Scientist: A tyrosine stands out from a strand of our target, a DNA-binding protein from Bacteroidales, with a hydrophobic patch nearby. The binder is a 63-residue minibinder with an extended N-terminal loop and two helices.

The target sequence is: MSSLPSGVRLVALLNEHLGDIMSRERTNTASIHLYCTGPYWVAFEYSAYQLRRAFPDSEVTPMRLFGYPFPVVMVSVTDRSLRSYARKHILRRDDKDYKQLAVPGLSLVDYRAWHAGEVKGLPLLNEKV

The starting binder is: SLKIKFTEDDAKAFISLQLKFAIEEANEYLKGGNPSKEDIEKIEEIFKDFREDYEFILSKIKN

Computed backbone of the complex, before any changes:
């Protein structure tokens, strides 16, 4: 019903909301913003950095997307792992398709280094003219 | 709204991610052996969804 395949849901999330998501991350200092794709949840940028450190089994997916001018780092956790976490913690927000975790802020210097490292291996879409 | 397309490498990474999670989800229904008819139907749905994701992600590669 509402169970579109997770990859279809992910692309819809990117097409419809990536700009707003990236803008939200620009000022993020102490939250993990998570978006549901069904069997797994995704976070971006600073939220992704925080999620990766809080969930050792998370998966990191750096990307350069045609149609968006900046590299993006996404981190994913299974719904099961997130449900396990939610049994032990009060979430700042706990909606069906969006969750917000409160976390202590981490170093912005360390975050920027991590982000640069993750995107370093991506092919450039527009290296030289 | 954006019109997102992937590089080949990003598409491969996304397909690998979807497959990893499909396998993890299916394994939850296989725990303890002897899956029920309902469990088998859920597993079939998981891999039908993966096949749809696979084809969809490939269609988003920039040509």
């Amino acid at each position: 019903m509402s169970s579109l395949p997770s990859g279809v849901r992910l692309v819809a999330l990117l097409n419809e909301h990536l700009g707003d998501i990236m803008s939200r991350e620009r000022t993020n200092t102490a939250s993990i913003h998570l978006y549901c794709t069904g069997p797994y949840w995704v976070a971006f940028e600073y939220s992704a950095y925080q999620l990766r450190r809080a969930f050792p089994d998370s998966e990191v997916t750096p990307m350069r997307l045609f149609g968006y001018p900046f590299p993006v780092v996404m981190v994913s956790v299974t719904d099961r792992s997130l449900r396990s976490y939610a049994r032990k913690h009060i979430l700042r927000r706990d909606d069906k398709d969006y969750k917000q975790l409160a976390v202590p802020g981490l170093s912005l210097v360390d975050y920027r280094a991590w982000h640069a490292g993750e995107v370093k291996g991506l092919p450039l879409l527009n290296e030289k003219v | 709204s954006l019109k997102i397309k992937f590089t080949e490498d990003d598409a491969k990474a996304f397909i690998s991610l979807q497959l990893k999670f499909a396998i993890e989800e299916a394994n939850e229904y296989l725990k303890g052996g002897n899956p029920s008819k309902e469990d088998i139907e859920k597993i079939e749905e998981i891999f039908k969804d993966f096949r749809e994701d696979y084809e969809f992600i490939l269609s988003k590669i920039k040509n």

How do they fit together?

Colleague: Every structure and effect here is computed by a predictive model, not measured. That tyrosine, target Y40, meets binder L17, Q18 and F21 on helix 1. The binder's N-terminal loop makes backbone hydrogen bonds with target N15 and F66, while helix 2 lies against target P5 through V11, where a target helix begins.

Scientist: What does K62P do, in the binder's C-terminal tail?

Colleague: It is expected to hurt. Lysine and proline both rest against target F66, so the contacts don't explain the loss. Proline restricts the backbone and removes a positive charge, and either might matter. The starting design remains the current lead.

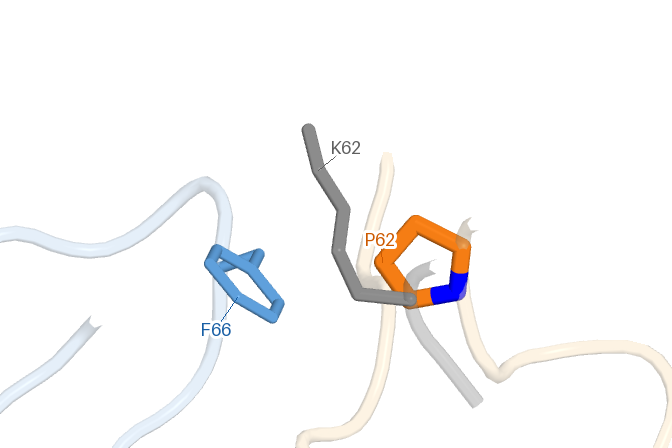
K62P beside target F66, with the old side chain gray, the new one orange and target residues blue. Here and below, any dashes link polar atoms that lie close in one sampled model; some don't hold up in repeat predictions, and the text doesn't count them.

Scientist: And L2Y, at the other end of the chain?

Colleague: Predicted affinity falls, so leucine stays. Tyrosine keeps the backbone hydrogen bond with target N15 and the contacts with target L18 and Y68, but trades packing against target N15 for G19. Binder F14 also gains contact with target L14. The larger ring may fit less comfortably in this design.

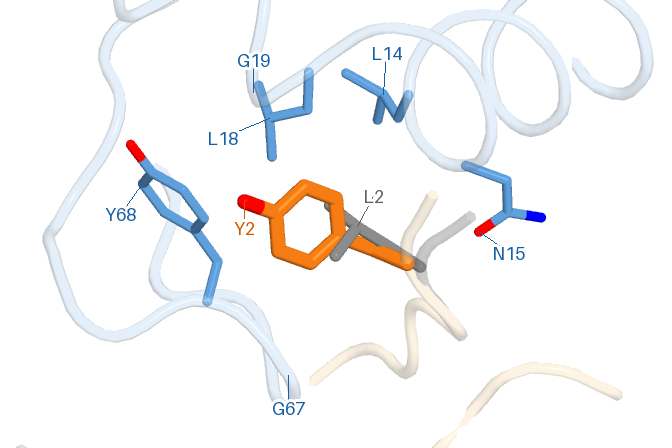
L2Y with target N15, L18, G19 and Y68.

Scientist: What about F21N, in helix 1?

Colleague: Predicted affinity decreases sharply, and the substitution is dropped. The phenylalanine ring spreads across target Y40, E59, S76 and T78, all on strands. With asparagine there is no reliable predicted arrangement, so I can't describe new contacts. A small polar side chain plausibly gives up packing that this design depends on.

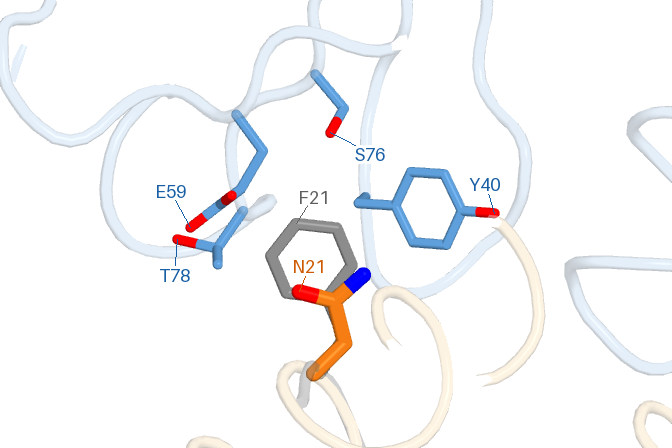
F21N with target Y40, E59, S76 and T78.

Scientist: How does K3N fare, in the N-terminal loop?

Colleague: It is predicted to be helpful and joins the current lead. Lysine only grazes target N15, F66 and G67, and asparagine only grazes N15 and F66, so the contacts offer little explanation. An effect on the loop's shape or charge is possible.

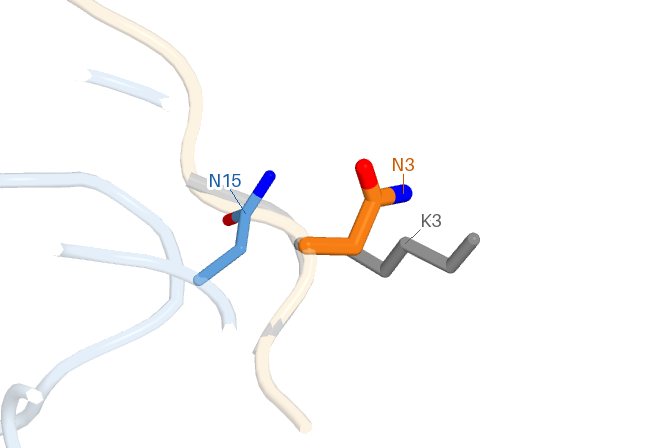
K3N next to target N15.

Scientist: The next step is Q18H, in helix 1. What happens?

Colleague: Predicted affinity falls, and glutamine is kept. It hydrogen bonds to target S6 and Y40, whereas histidine leans against both and bonds to Y40 through its own backbone. Elsewhere, the salt bridge to target R80 passes from binder E28 to E25, and binder D53 swaps a backbone partner, target V8, for S6. The cost could come from the local bonds or from this wider shift.

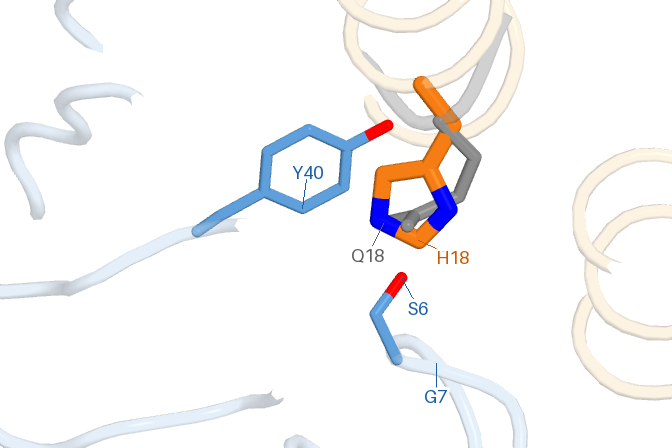
Q18H with target S6, G7 and Y40.

Scientist: And F14L, a turn earlier on that helix?

Colleague: Predicted affinity rises, making K3N+F14L the current lead. Phenylalanine contacts target L10, T61 and M63, while leucine keeps just M63. A smaller side chain that is still hydrophobic may let the helix settle more easily against the target. Touching more residues doesn't necessarily mean fitting better.

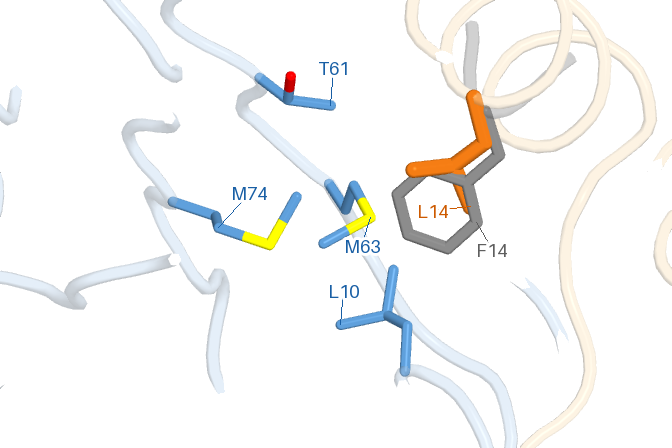
F14L among target L10, T61, M63 and M74.

Scientist: What does Q18H do on this lead?

Colleague: Here it is predicted to be harmless, though without a gain, so glutamine stays. Histidine now preserves the hydrogen bonds to target S6 and Y40, along with the packing on Y40. Binder L17 also picks up target Y40, and binder F21 picks up V77. Only F14L separates this step from the earlier Q18H, which suggests that the smaller neighbor leaves histidine room to orient.

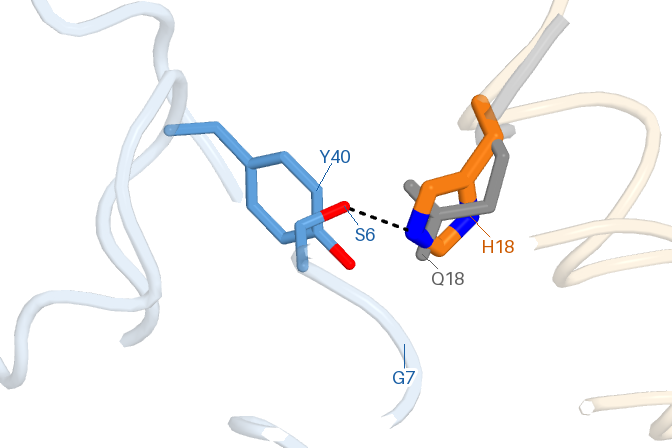
Q18H beside target S6, G7 and Y40.

Scientist: Moving to helix 2, what about D49L?

Colleague: Predicted affinity is about the same, and the lead is unchanged. Aspartate only brushes target P5 in this comparison, and leucine brushes target S3 and P5. It probably buries too little surface to profit from being hydrophobic.

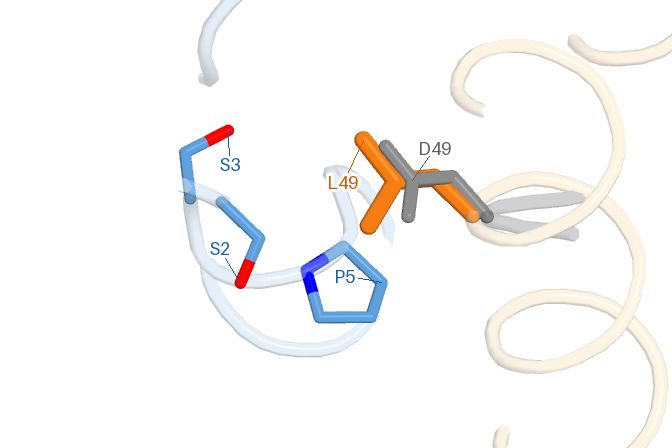
D49L near target S2, S3 and P5.

Scientist: And D53S, one turn along?

Colleague: That is expected to help, and the current lead becomes K3N+F14L+D53S. Aspartate sits against target P5 and hydrogen bonds to target S6 and the backbone of S6 and G7. Serine keeps the bonds to the S6 side chain and the G7 backbone. Meanwhile binder F6 reaches target L14, and binder L14 and L17 reach target T61, although binder Q18 loses its side-chain bonds to target S6 and Y40. My inference is that a small hydroxyl still suits the start of the target helix while allowing closer packing elsewhere.

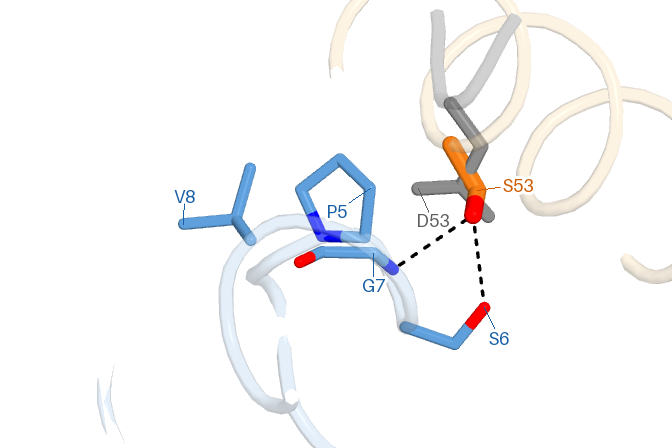
D53S with target P5, S6, G7 and V8.

Scientist: What comes of F56R, on the same helix?

Colleague: It is predicted to be harmful, so phenylalanine stays. Both side chains lie against target G7, V8 and V11, but that surface is nonpolar and probably suits an aromatic ring better than a charged group that prefers water. The contact between binder L17 and target T61 also disappears, as does the salt bridge from binder E25 to target R80.

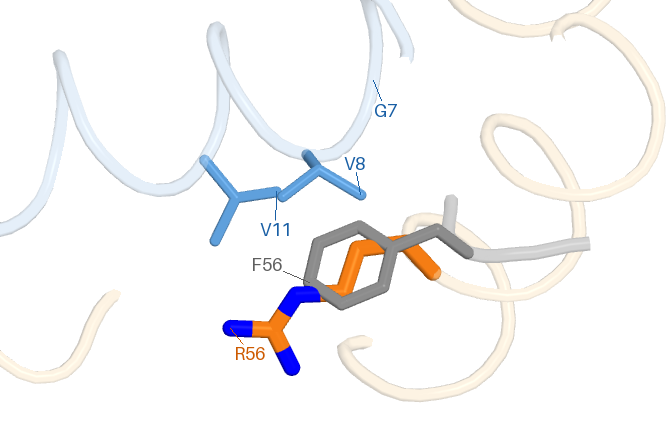
F56R against target G7, V8 and V11.

Scientist: Back on helix 1, how about F21K?

Colleague: Predicted affinity decreases, and the lead stands. Phenylalanine covers target Y40, E59, S76, V77 and T78. Lysine retains only Y40 and T78, and forms no salt bridge with E59. Binder L14 and L17 also come away from target T61. A flexible, charged chain seems a poor replacement for the ring here.

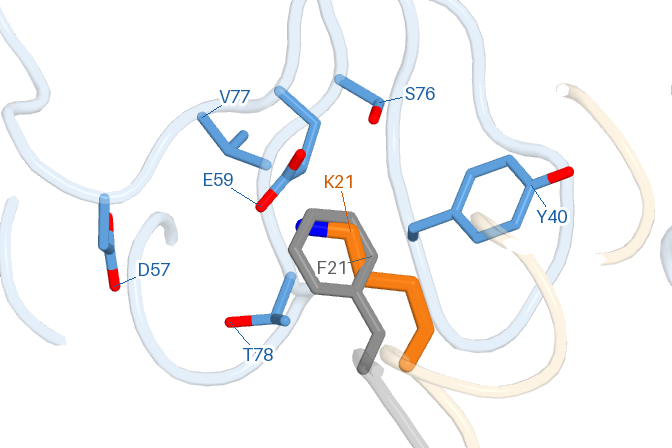
F21K with target Y40, E59, S76, V77 and T78.

Scientist: What does the charge reversal E45K do?

Colleague: It leaves predicted affinity essentially unchanged and isn't kept. Neither side chain at this helix 2 position makes a lasting contact with the target, so the charge presumably has little to act on.

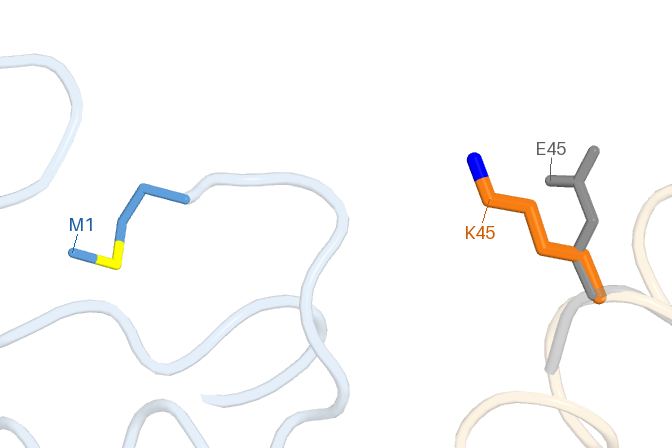
E45K shown with target M1.

Scientist: And L2Y, now on the current lead?

Colleague: This time it is predicted to be neutral, and leucine remains. Tyrosine holds the backbone bond with target N15, keeps the packing against target N15, L18 and Y68, and adds G19, while binder F6 loses target L14. Retaining the N15 packing, which the earlier tyrosine variant loses, may be why the ring is tolerated here.

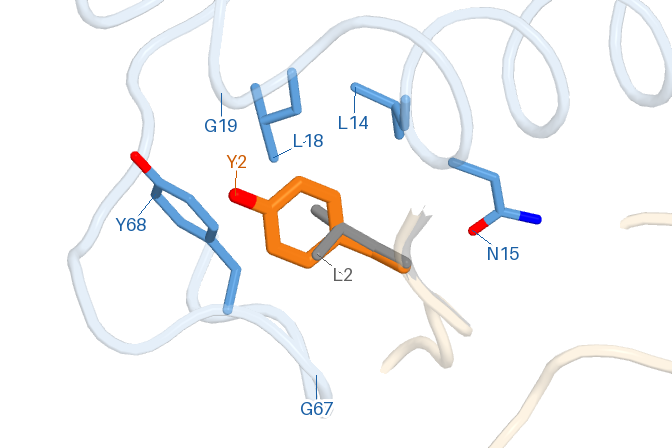
L2Y beside target N15, L18, G19 and Y68.

Scientist: How does K60V do, near the end of helix 2?

Colleague: Predicted affinity holds steady, so it isn't adopted. Lysine rests on target V11, which the shorter valine hardly reaches. Binder L14 loses target M63 and binder L17 loses target T61, with no evident net cost. The lysine contact looks dispensable.

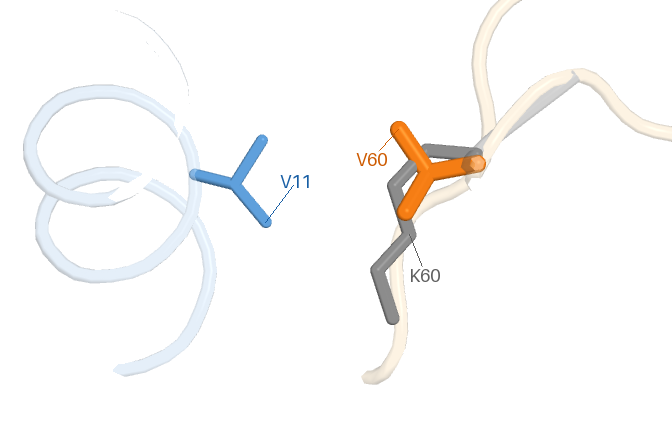
K60V next to target V11.

Scientist: What happens with F21N on this lead?

Colleague: It is predicted to be harmless here, though phenylalanine stays. Asparagine keeps contact with target Y40 and T78, loses E59 and V77, and hydrogen bonds to S76. Binder Q18 gains a bond to target S6, and binder K20 one to the backbone of target D57, while binder L14 loses some packing. The new polar contacts may make up for the ring, and lysine at this position lacks that S76 bond. The contrast with the large predicted loss on the starting design belongs to K3N+F14L+D53S together, since no variant separates their roles.

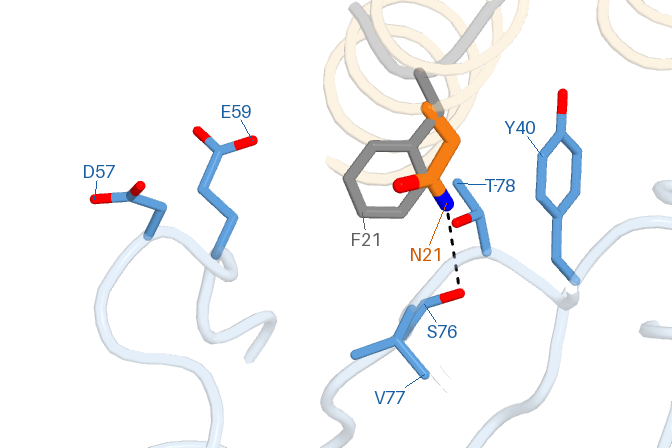
F21N with target Y40, D57, S76 and T78.

Scientist: And I57V, in helix 2?

Colleague: It is expected neither to help nor to hurt, and isoleucine is retained. Isoleucine touches target G7, while valine, a carbon shorter, only skims it. Binder D49 also loses target P39. Those contacts appear to contribute little.

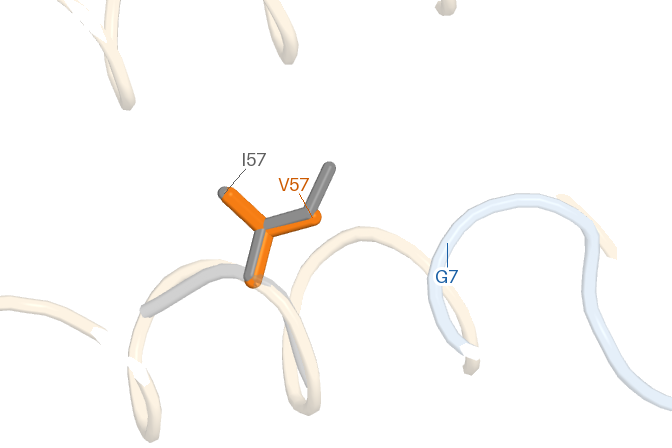
I57V near target G7.

Scientist: What about D10N, early in helix 1?

Colleague: Predicted affinity hardly moves, so the lead keeps aspartate. Both residues lie against target M63 and hydrogen bond to the backbone of target R64, which suggests that this position needs no negative charge. Binder F6 and L14 lose some packing without an apparent penalty.

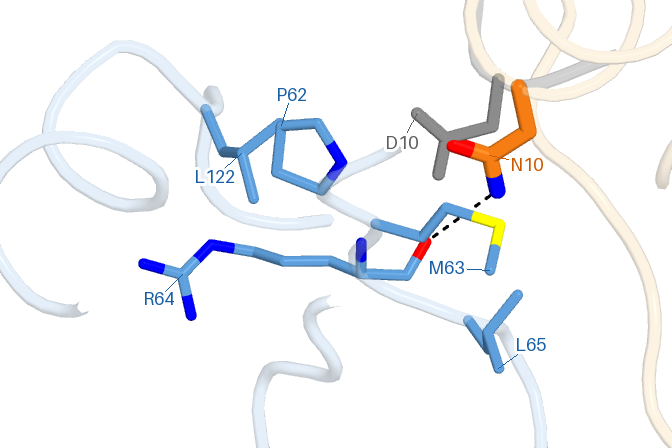
D10N with target P62, M63, R64 and L65.

Scientist: And E52A, in helix 2?

Colleague: It is predicted to be harmless but isn't carried forward. Alanine meets target P5 as glutamate does, so the part of the side chain nearest the backbone probably suffices. Binder D49 loses its contact with target P39.

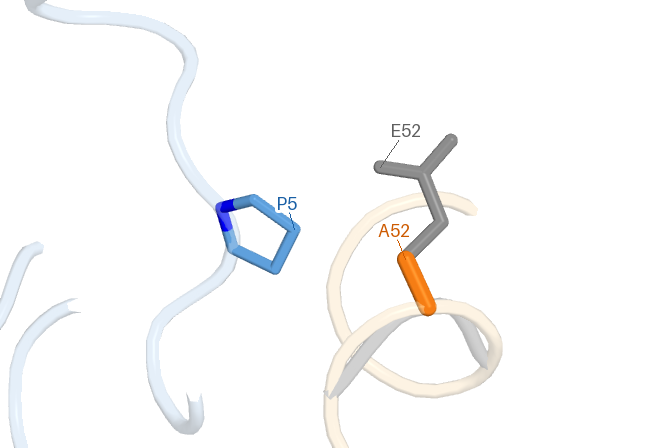
E52A beside target P5.

Scientist: Which design comes out best overall?

Colleague: K3N+F14L+D53S, with predicted affinity far above that of the start and a confidently modelled interface.

Its sequence is: SLNIKFTEDDAKALISLQLKFAIEEANEYLKGGNPSKEDIEKIEEIFKDFRESYEFILSKIKN

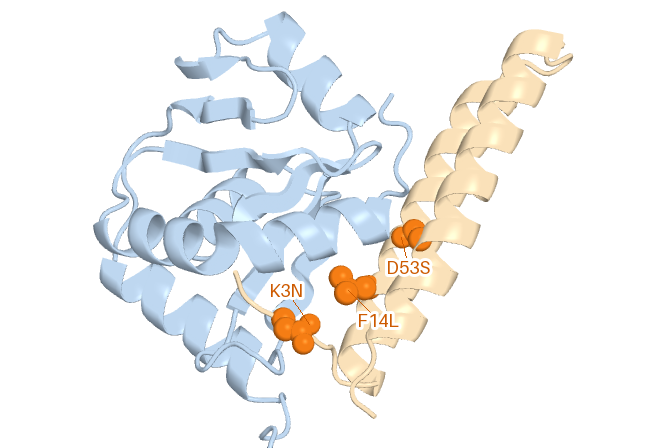
The whole final complex, with the target pale blue, the binder pale orange and the side chains of K3N+F14L+D53S as orange spheres.

Scientist: So what does this target want from a binder?

Colleague: The predictions favor an extended N-terminal loop whose backbone bonds to target N15 and F66, with binder L2, I4 and F6 covering the hydrophobic patch around target L14, L18 and L65. Asparagine is preferred to lysine at binder position 3, for unclear reasons, and tyrosine at position 2 is neutral at best.

On helix 1, they favor leucine over phenylalanine at position 14, facing target M63, and glutamine at 18 and phenylalanine at 21 around target Y40. Position 10 can reach the backbone of target R64 with either an acid or an amide. Binder K20 and E25 form modelled salt bridges with target E59 and R80, though no substitution tests them.

On helix 2, they favor a small polar serine at 53, by target S6 and G7, and a hydrophobic ring at 56, over target V8 and V11. Binder positions 45, 49, 52, 57 and 60 each tolerate the substitution tried.

The predictions argue against lysine at binder position 21, arginine at 56 and proline at 62. L2Y, Q18H and F21N call for caution: each is expected to hurt in one design and be harmless in another, so a substitution needs judging in the design that will carry it.